The starting design is a 120-residue nanobody modelled against a RelE/ParE family toxin from a type II toxin-antitoxin system of Actinomycetes.

Target sequence: MSDSLWPVRLSPKALAVLDVLPEHAREMLRDVMDIAGRDPWSFPPFDSRDPDGEDVRAAAVGHLTAVYWINRPAGRLYVIDVIWLG

Starting nanobody: EVQLVESGGGLVQPGGSLTLSCAASGFTSSTYLDAWYRQAPGKKRELVAGIIDDGFTFYDDSVKGRFTISRDNAKNSVYLQMNSLRAEDTAVYYCARLYRDSSGSVHYVWGQGTLVTVSS

Predicted starting complex, target first:
């Protein structure tokens, strides 16, 4: 039995933030993206007011938020931003 | 204000080709995705091809090998080369862009659409 896991791709902006995150925040990012990879729609929409926003999600834990887009044709998640508030 | 304008749609025979163009204007903030969607009568709008800000391209299985997306940043334009067209490709085609607006929200902007009809 294999798990259904959506691979994750990071935008250049998200990669730049990752490079300066402390280790515990990197662990938080890994944890939330593992959850999202198992069920991409488990986190709430980034902008709940946007009628077309179903596929843009915000995965938050503590002071870290990952904003990702669900690429249905490619079967992948695309992290467009990582926000770390210390 | 941000705007996307499609062109290049028309009537074509099965097996034929068309190139769709999407001219973008007014974007000053981050853009994450340029994409082509299509909507056939009585069906929901579906994503058929896209290119992400890092250059990664992707296609729906129904168009792989036949359609090619490209982007010309100097002309602020996105293209869809459609080859080996089939009747099932008949739809209104929309370009779309996922971008961060002035309020910080990330959402789509859509063009008005261009009709592609594939018929004998």

Numbering runs sequentially along each chain, with no antibody scheme. The binder sits across the target's strands, where its Leu33, Leu47, Phe58 and Leu98 gather around target Trp69. Binder Ile52 and Asp53 meet target Tyr78, while binder Tyr32 and Val106 rest on target Ile80. Around this largely hydrophobic patch, salt bridges join binder Arg45, Asp54 and Arg100 to target Asp52, Arg9 and Asp81, respectively.

Each trial mutates the best design so far, called the template, and is compared with it. All structures and outcomes here are computed predictions, and none has been checked by experiment.

## Trial 1: Leu33→Gly and Phe56→Trp

Binder Leu33 in CDR1 lies against target Trp69, and Phe56 in CDR2 against target Arg9. Swapping them for glycine and tryptophan is predicted to render the binder less sticky toward the target, so the template stays. No reliable pose emerges. Glycine may leave a gap beside Trp69, but either mutation could be responsible.

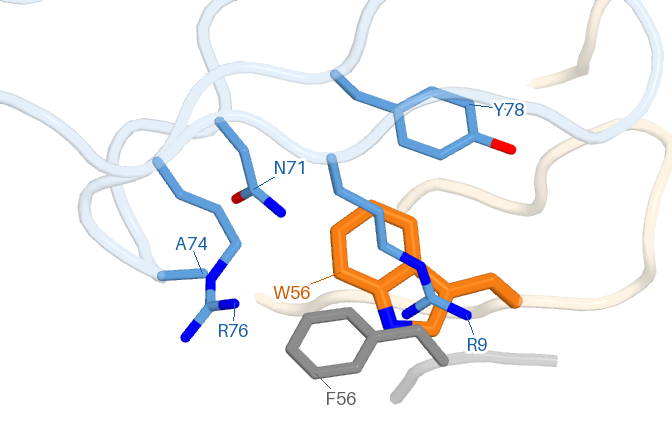
Phe56→Trp, with the old side chain in gray, the new one in orange, and target residues including Arg9, Asn71 and Tyr78 in blue. Each close-up shows one of several predicted models, with close polar atoms joined by dashes; a bond that most other predictions lack is treated as absent in the text.

## Trial 2: Val106→Tyr

Binder Val106 in CDR3 nestles against target Phe46 and Ile80. Val106→Tyr: a far worse binder, by prediction. The variant cannot be placed with confidence, but a large ring plausibly overfills a space that suits valine.

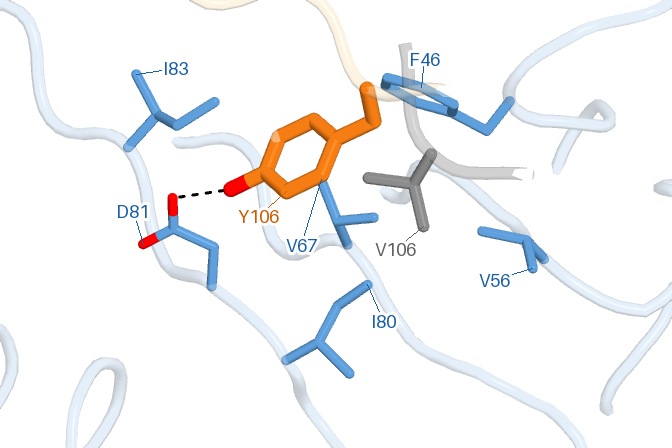
Val106→Tyr among target Phe46, Val56 and Ile80.

## Trial 3: Phe58→Tyr

Binder Phe58 in CDR2 touches target Trp69, Asn71 and Pro73. With tyrosine there, binding is expected to be far looser than the template's. Its contacts are uncertain. The only addition is a hydroxyl, which may lack room or a hydrogen-bond partner.

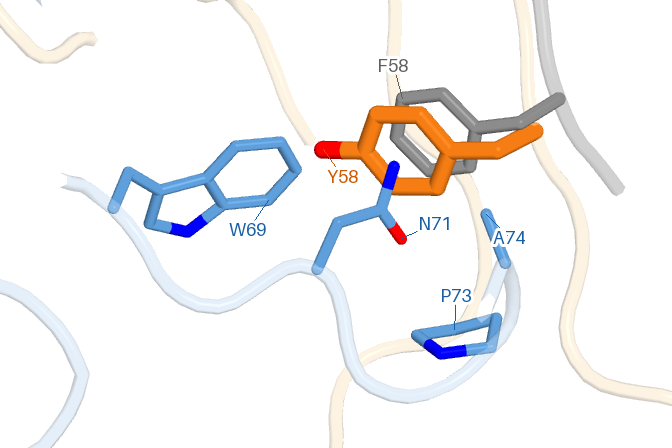
Phe58→Tyr beside target Trp69, Asn71 and Pro73.

## Trial 4: Tyr32→Leu

Binder Tyr32 in CDR1 leans on target Ile80. The Tyr32→Leu variant loses a great deal of predicted affinity and has no dependable pose. Leucine is hydrophobic enough for such a neighbour, so shape may be the problem.

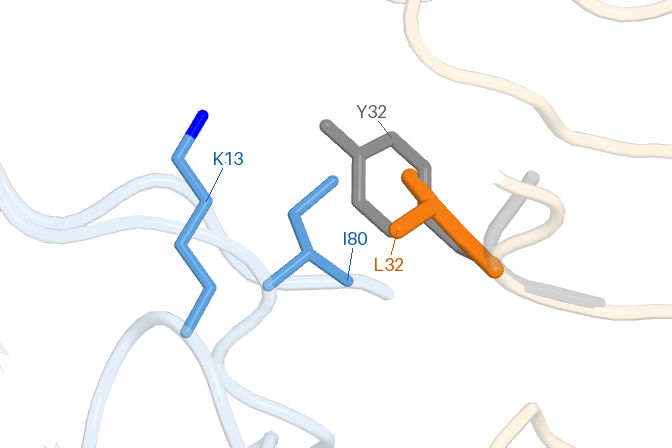
Tyr32→Leu laid onto the template's pose, with target Lys13 and Ile80.

## Trial 5: Val106→Leu

Leucine adds a carbon to binder Val106, the partner of target Phe46 and Ile80. The Val106→Leu form is predicted to grip the target far less tightly. How it sits is unresolved, but such a cost for so modest a change suggests a snug fit around valine.

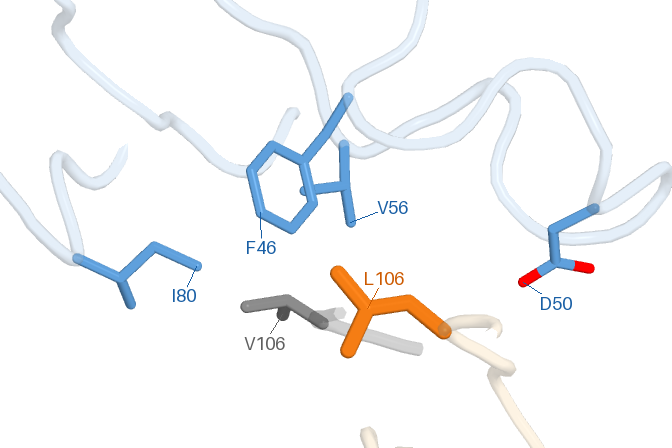
Val106→Leu near target Phe46, Val56 and Ile80.

## Trial 6: Asp54→Asn

Binder Asp54 in CDR2 forms a salt bridge with target Arg9 and touches target Pro12. With Asp54→Asn, the nanobody is modelled to bind much more loosely. No trustworthy structure results. Asparagine keeps the size and drops the charge, which points to the salt bridge as the likely loss.

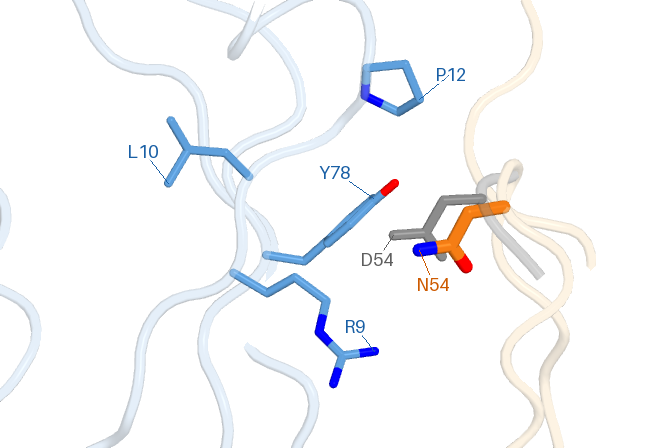
Asp54→Asn with target Arg9, Pro12 and Tyr78.

## Trial 7: Phe56→Ser and Ser105→Arg

Binder Phe56 rests on target Arg9, and Ser105 in CDR3 hydrogen-bonds to target Asp47. Together, Phe56→Ser and Ser105→Arg render the binder stickier in the prediction, and both enter the template.

Ser56 only grazes Arg9, while Arg105 makes a salt bridge with Asp47 despite the nearby positive charge of target Arg49. The new charge pair may explain the gain, though this trial cannot divide the credit.

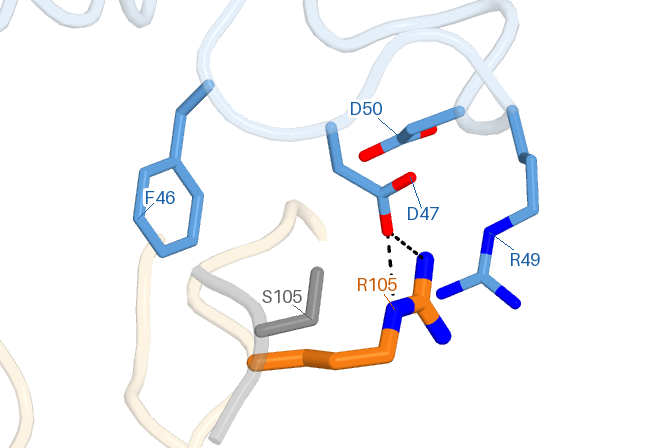
Ser105→Arg beside target Asp47, Arg49 and Asp50.

## Trial 8: Asp53→Asn and Val106→Phe

Binder Asp53 in CDR2 lies against target Tyr78 and hydrogen-bonds to it, while Val106 meets target Phe46 and Ile80. Asp53→Asn with Val106→Phe: a much worse predicted binder. The pose is unreliable. Crowding at 106 would fit the earlier trials, but removing the charge at 53 may also hurt.

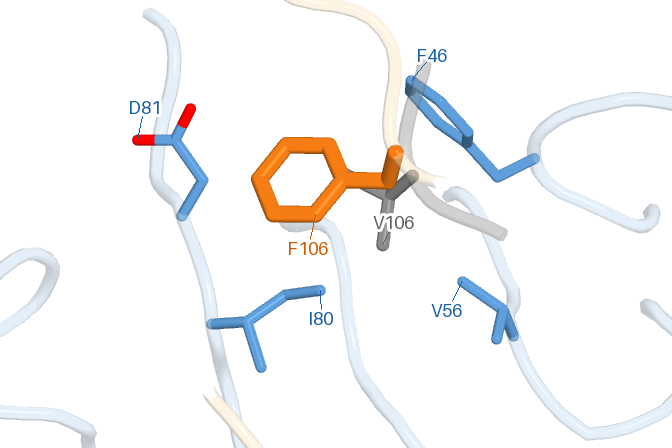
Val106→Phe laid onto the template's pose, with target Phe46, Val56 and Ile80.

## Trial 9: Ile52→Leu

Binder Ile52 in CDR2 contacts target Tyr78. Leucine in its place is expected to bind far more tightly, and this variant becomes the template.

Leu52 keeps Tyr78 and also reaches target Trp69. The two side chains are isomers, so moving the branch outward by one carbon probably lets the same volume fit against both aromatic rings.

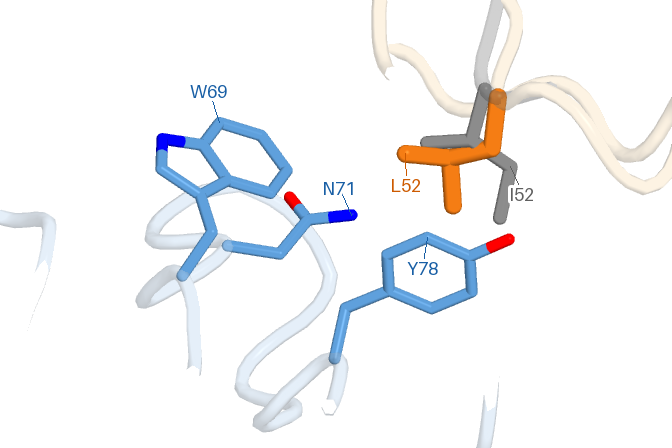
Ile52→Leu with target Trp69, Asn71 and Tyr78.

## Trial 10: Leu52→Asn

Binder Leu52 now spans target Trp69 and Tyr78. The Leu52→Asn variant loses much of its computed affinity, so leucine stays. The new contacts cannot be trusted, but asparagine has a similar outline, suggesting that its polar amide is what suits these rings poorly.

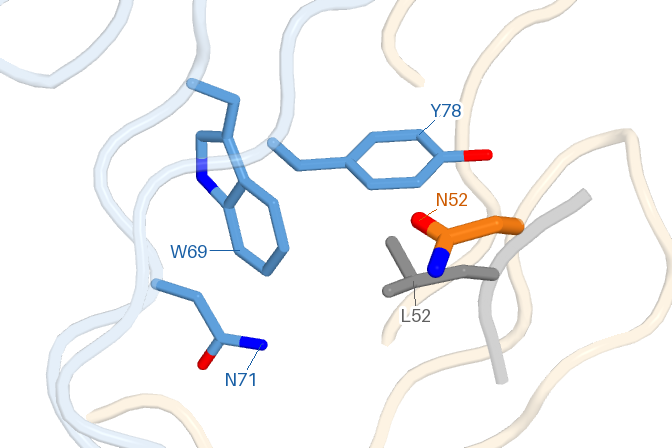
Leu52→Asn with target Trp69, Asn71 and Tyr78.

## Trial 11: Tyr32→Ile

Binder Tyr32 still leans on target Ile80. The Tyr32→Ile form is predicted to grip the target more tightly and is carried forward.

Ile32 touches both Tyr78 and Ile80 of the target. Elsewhere, binder Arg100 gains contact with target Lys13 and a hydrogen bond to the backbone of Ile80. A compact side chain branched near the backbone may let the loops settle closer, in a way that leucine apparently does not.

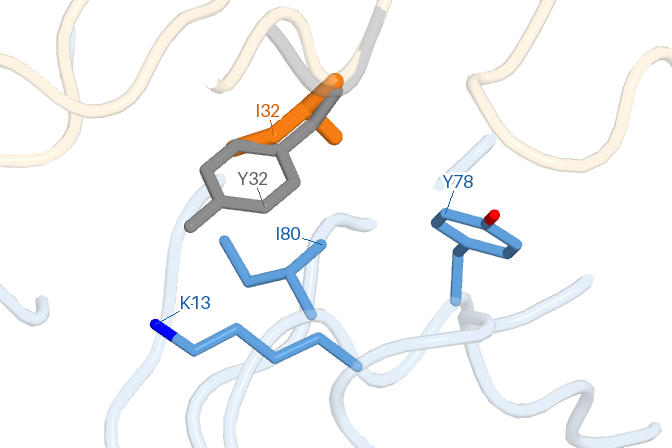
Tyr32→Ile near target Lys13, Tyr78 and Ile80.

## Trial 12: Asp53→Tyr and Arg100→Phe

Binder Asp53 hydrogen-bonds to target Tyr78. Arg100 in CDR3 pairs with target Asp81 and also meets the target's Lys13 and Ile80 backbone. With tyrosine at 53 and phenylalanine at 100, the nanobody is computed to bind far more loosely. There is no credible pose. Phenylalanine cannot keep the salt bridge, although either ring could be at fault.

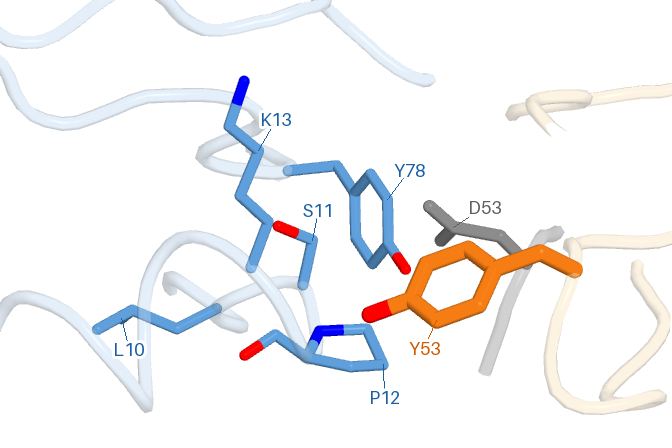
Asp53→Tyr laid onto the template's pose, with target Pro12, Lys13 and Tyr78.

## Trial 13: Asp54→Ile and Arg105→Ser

Binder Asp54 pairs with target Arg9, touches target Pro12 and Tyr78, and has a backbone hydrogen bond to the latter. Binder Arg105 pairs with target Asp47. Asp54→Ile and Arg105→Ser are predicted to render the binder far less sticky. Its placement is uncertain, but neither replacement can form a salt bridge, and trial 6 suggests that losing the charge at 54 could be enough.

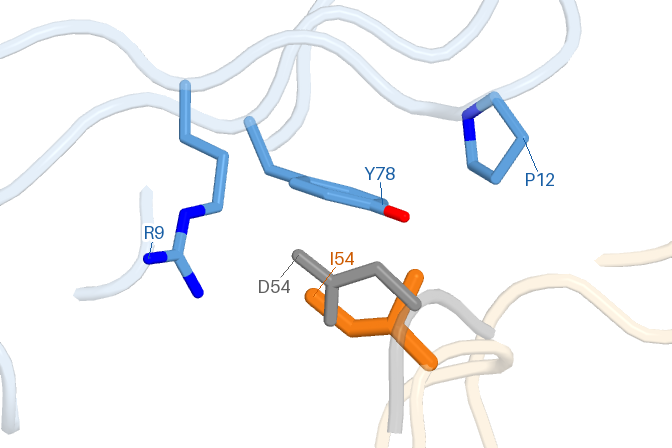
Asp54→Ile beside target Arg9, Pro12 and Tyr78.

## Trial 14: Leu52→Met and Leu98→Ile

Binder Leu52 contacts target Trp69 and Tyr78, and Leu98 in CDR3 contacts target Val56 and Trp69. Leu52→Met with Leu98→Ile: a far worse binder, as modelled.

Met52 keeps both rings, but Ile98 trades its partners for target Ile80. Binder Tyr108 picks up target Gly53 and Val56, while target Tyr78 loses its packing with binder Ile32 and Asp53 and the backbone hydrogen bond with Asp54. The interface seems to shift, and either mutation could drive that.

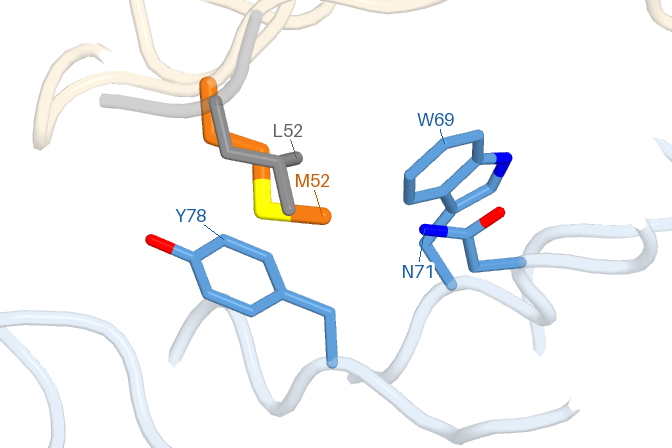
Leu52→Met with target Trp69, Asn71 and Tyr78.

## Trial 15: Phe58→Tyr

On the current template, binder Phe58 still meets target Trp69, Asn71 and Pro73. Phe58→Tyr again comes out far looser in predicted binding, with no settled pose. The repeat suggests that the hydroxyl is a local problem, unrelieved by the mutations elsewhere.

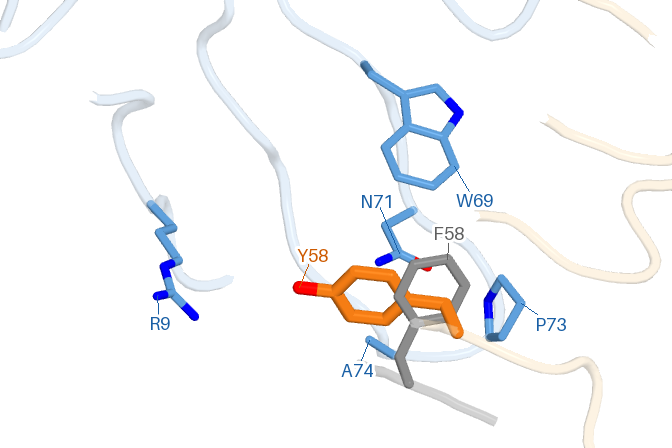
Phe58→Tyr among target Arg9, Trp69, Asn71 and Pro73.

## Trial 16: Arg100→Trp and Val106→Lys

Binder Arg100 engages target Asp81, Lys13 and the Ile80 backbone, and Val106 sits against target Phe46 and Ile80. The variant with Arg100→Trp and Val106→Lys suffers a large loss of predicted affinity.

Trp100 takes over Phe46 and Ile80, while Lys106 touches target Phe46 and Val56 and forms a salt bridge with target Asp50. Binder Ile32 loses target Tyr78. The new contacts apparently fail to repay the loss of arginine's polar bonds and valine's fit.

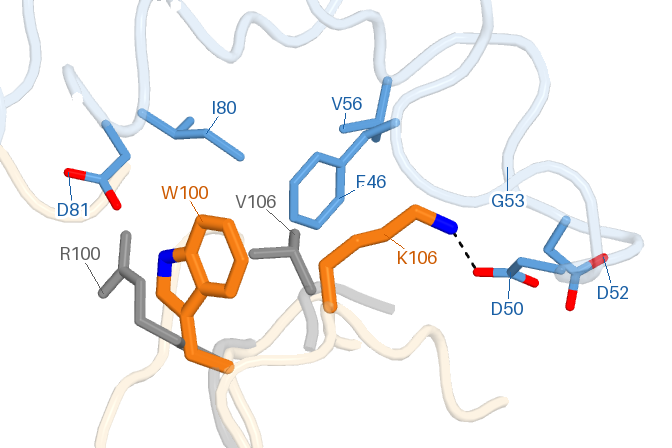
Arg100→Trp and Val106→Lys with target Phe46, Asp50, Val56, Ile80 and Asp81.

## Trial 17: Ile32→Arg

Binder Ile32 covers target Tyr78 and Ile80. The Ile32→Arg form is expected to grip far less tightly. Its contacts are unclear, but a long, charged side chain is probably a poor match for this hydrophobic spot.

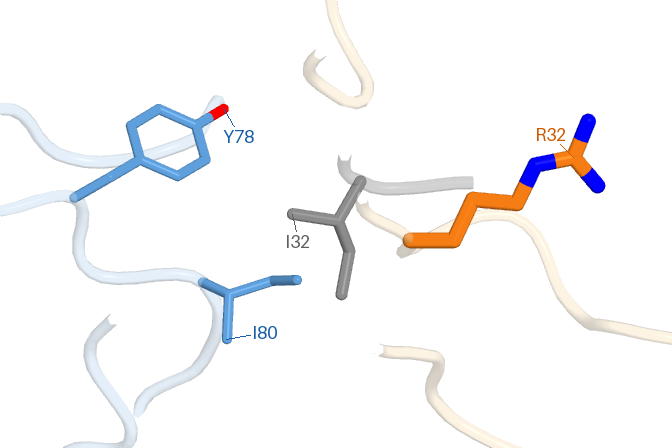
Ile32→Arg beside target Tyr78 and Ile80.

## Trial 18: Ile32→Leu

Leucine moves the branch of binder Ile32, the side chain against target Tyr78 and Ile80. With Ile32→Leu, the nanobody is predicted to bind much more loosely, so isoleucine stays. No firm pose shows why. The same swap helps at position 52, which suggests that each site has its own preferred branching.

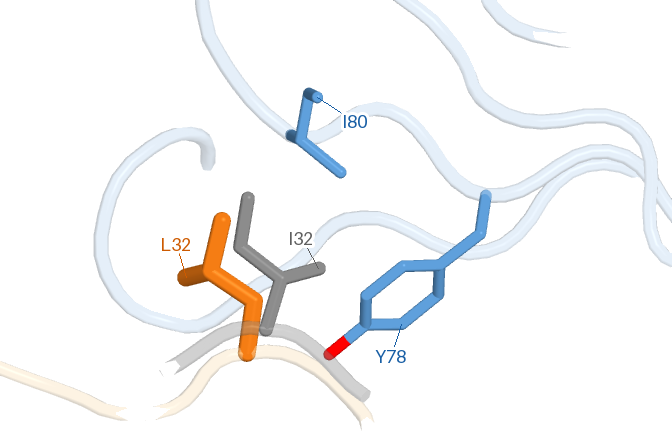
Ile32→Leu laid onto the template's pose, with target Tyr78 and Ile80.

## What this target wants

The best design is the template from trial 11, carrying Tyr32→Ile, Ile52→Leu, Phe56→Ser and Ser105→Arg. It is predicted to bind far better than the start, with a confidently modelled interface.

Final sequence: EVQLVESGGGLVQPGGSLTLSCAASGFTSSTILDAWYRQAPGKKRELVAGILDDGSTFYDDSVKGRFTISRDNAKNSVYLQMNSLRAEDTAVYYCARLYRDSSGRVHYVWGQGTLVTVSS

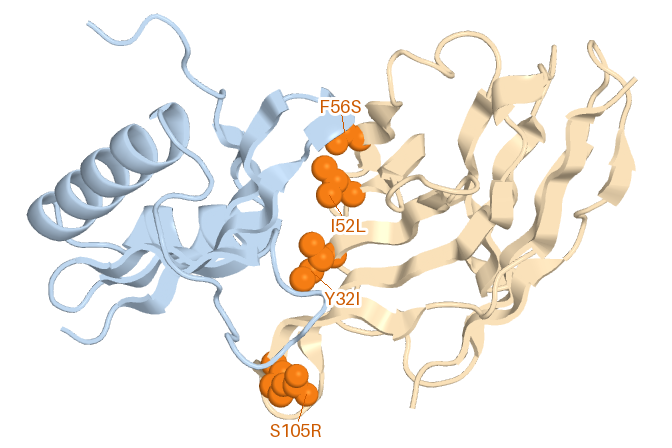
The whole final complex, with the target in pale blue, the binder in pale orange, and side chains that differ from the start as orange spheres.

The predictions favor closely fitted hydrophobic side chains over target Trp69, Tyr78 and Ile80. On the binder, that means isoleucine at 32, leucine at 52, phenylalanine at 58 and valine at 106. Leucines at 33 and 98 also cover Trp69, though each is changed only alongside another mutation.

Around that patch, they favor complementary charges, most clearly binder Asp54 facing target Arg9. Binder Arg100 and Arg105 facing target Asp81 and Asp47, and binder Asp53 hydrogen-bonding to target Tyr78, also look worth keeping, on the weaker evidence of paired mutations.

The changes to avoid in the binder, by these predictions, are anything larger than valine at 106, a hydroxyl on the ring at 58, a polar amide at 52, leucine or arginine at 32, and loss of the negative charge at 54.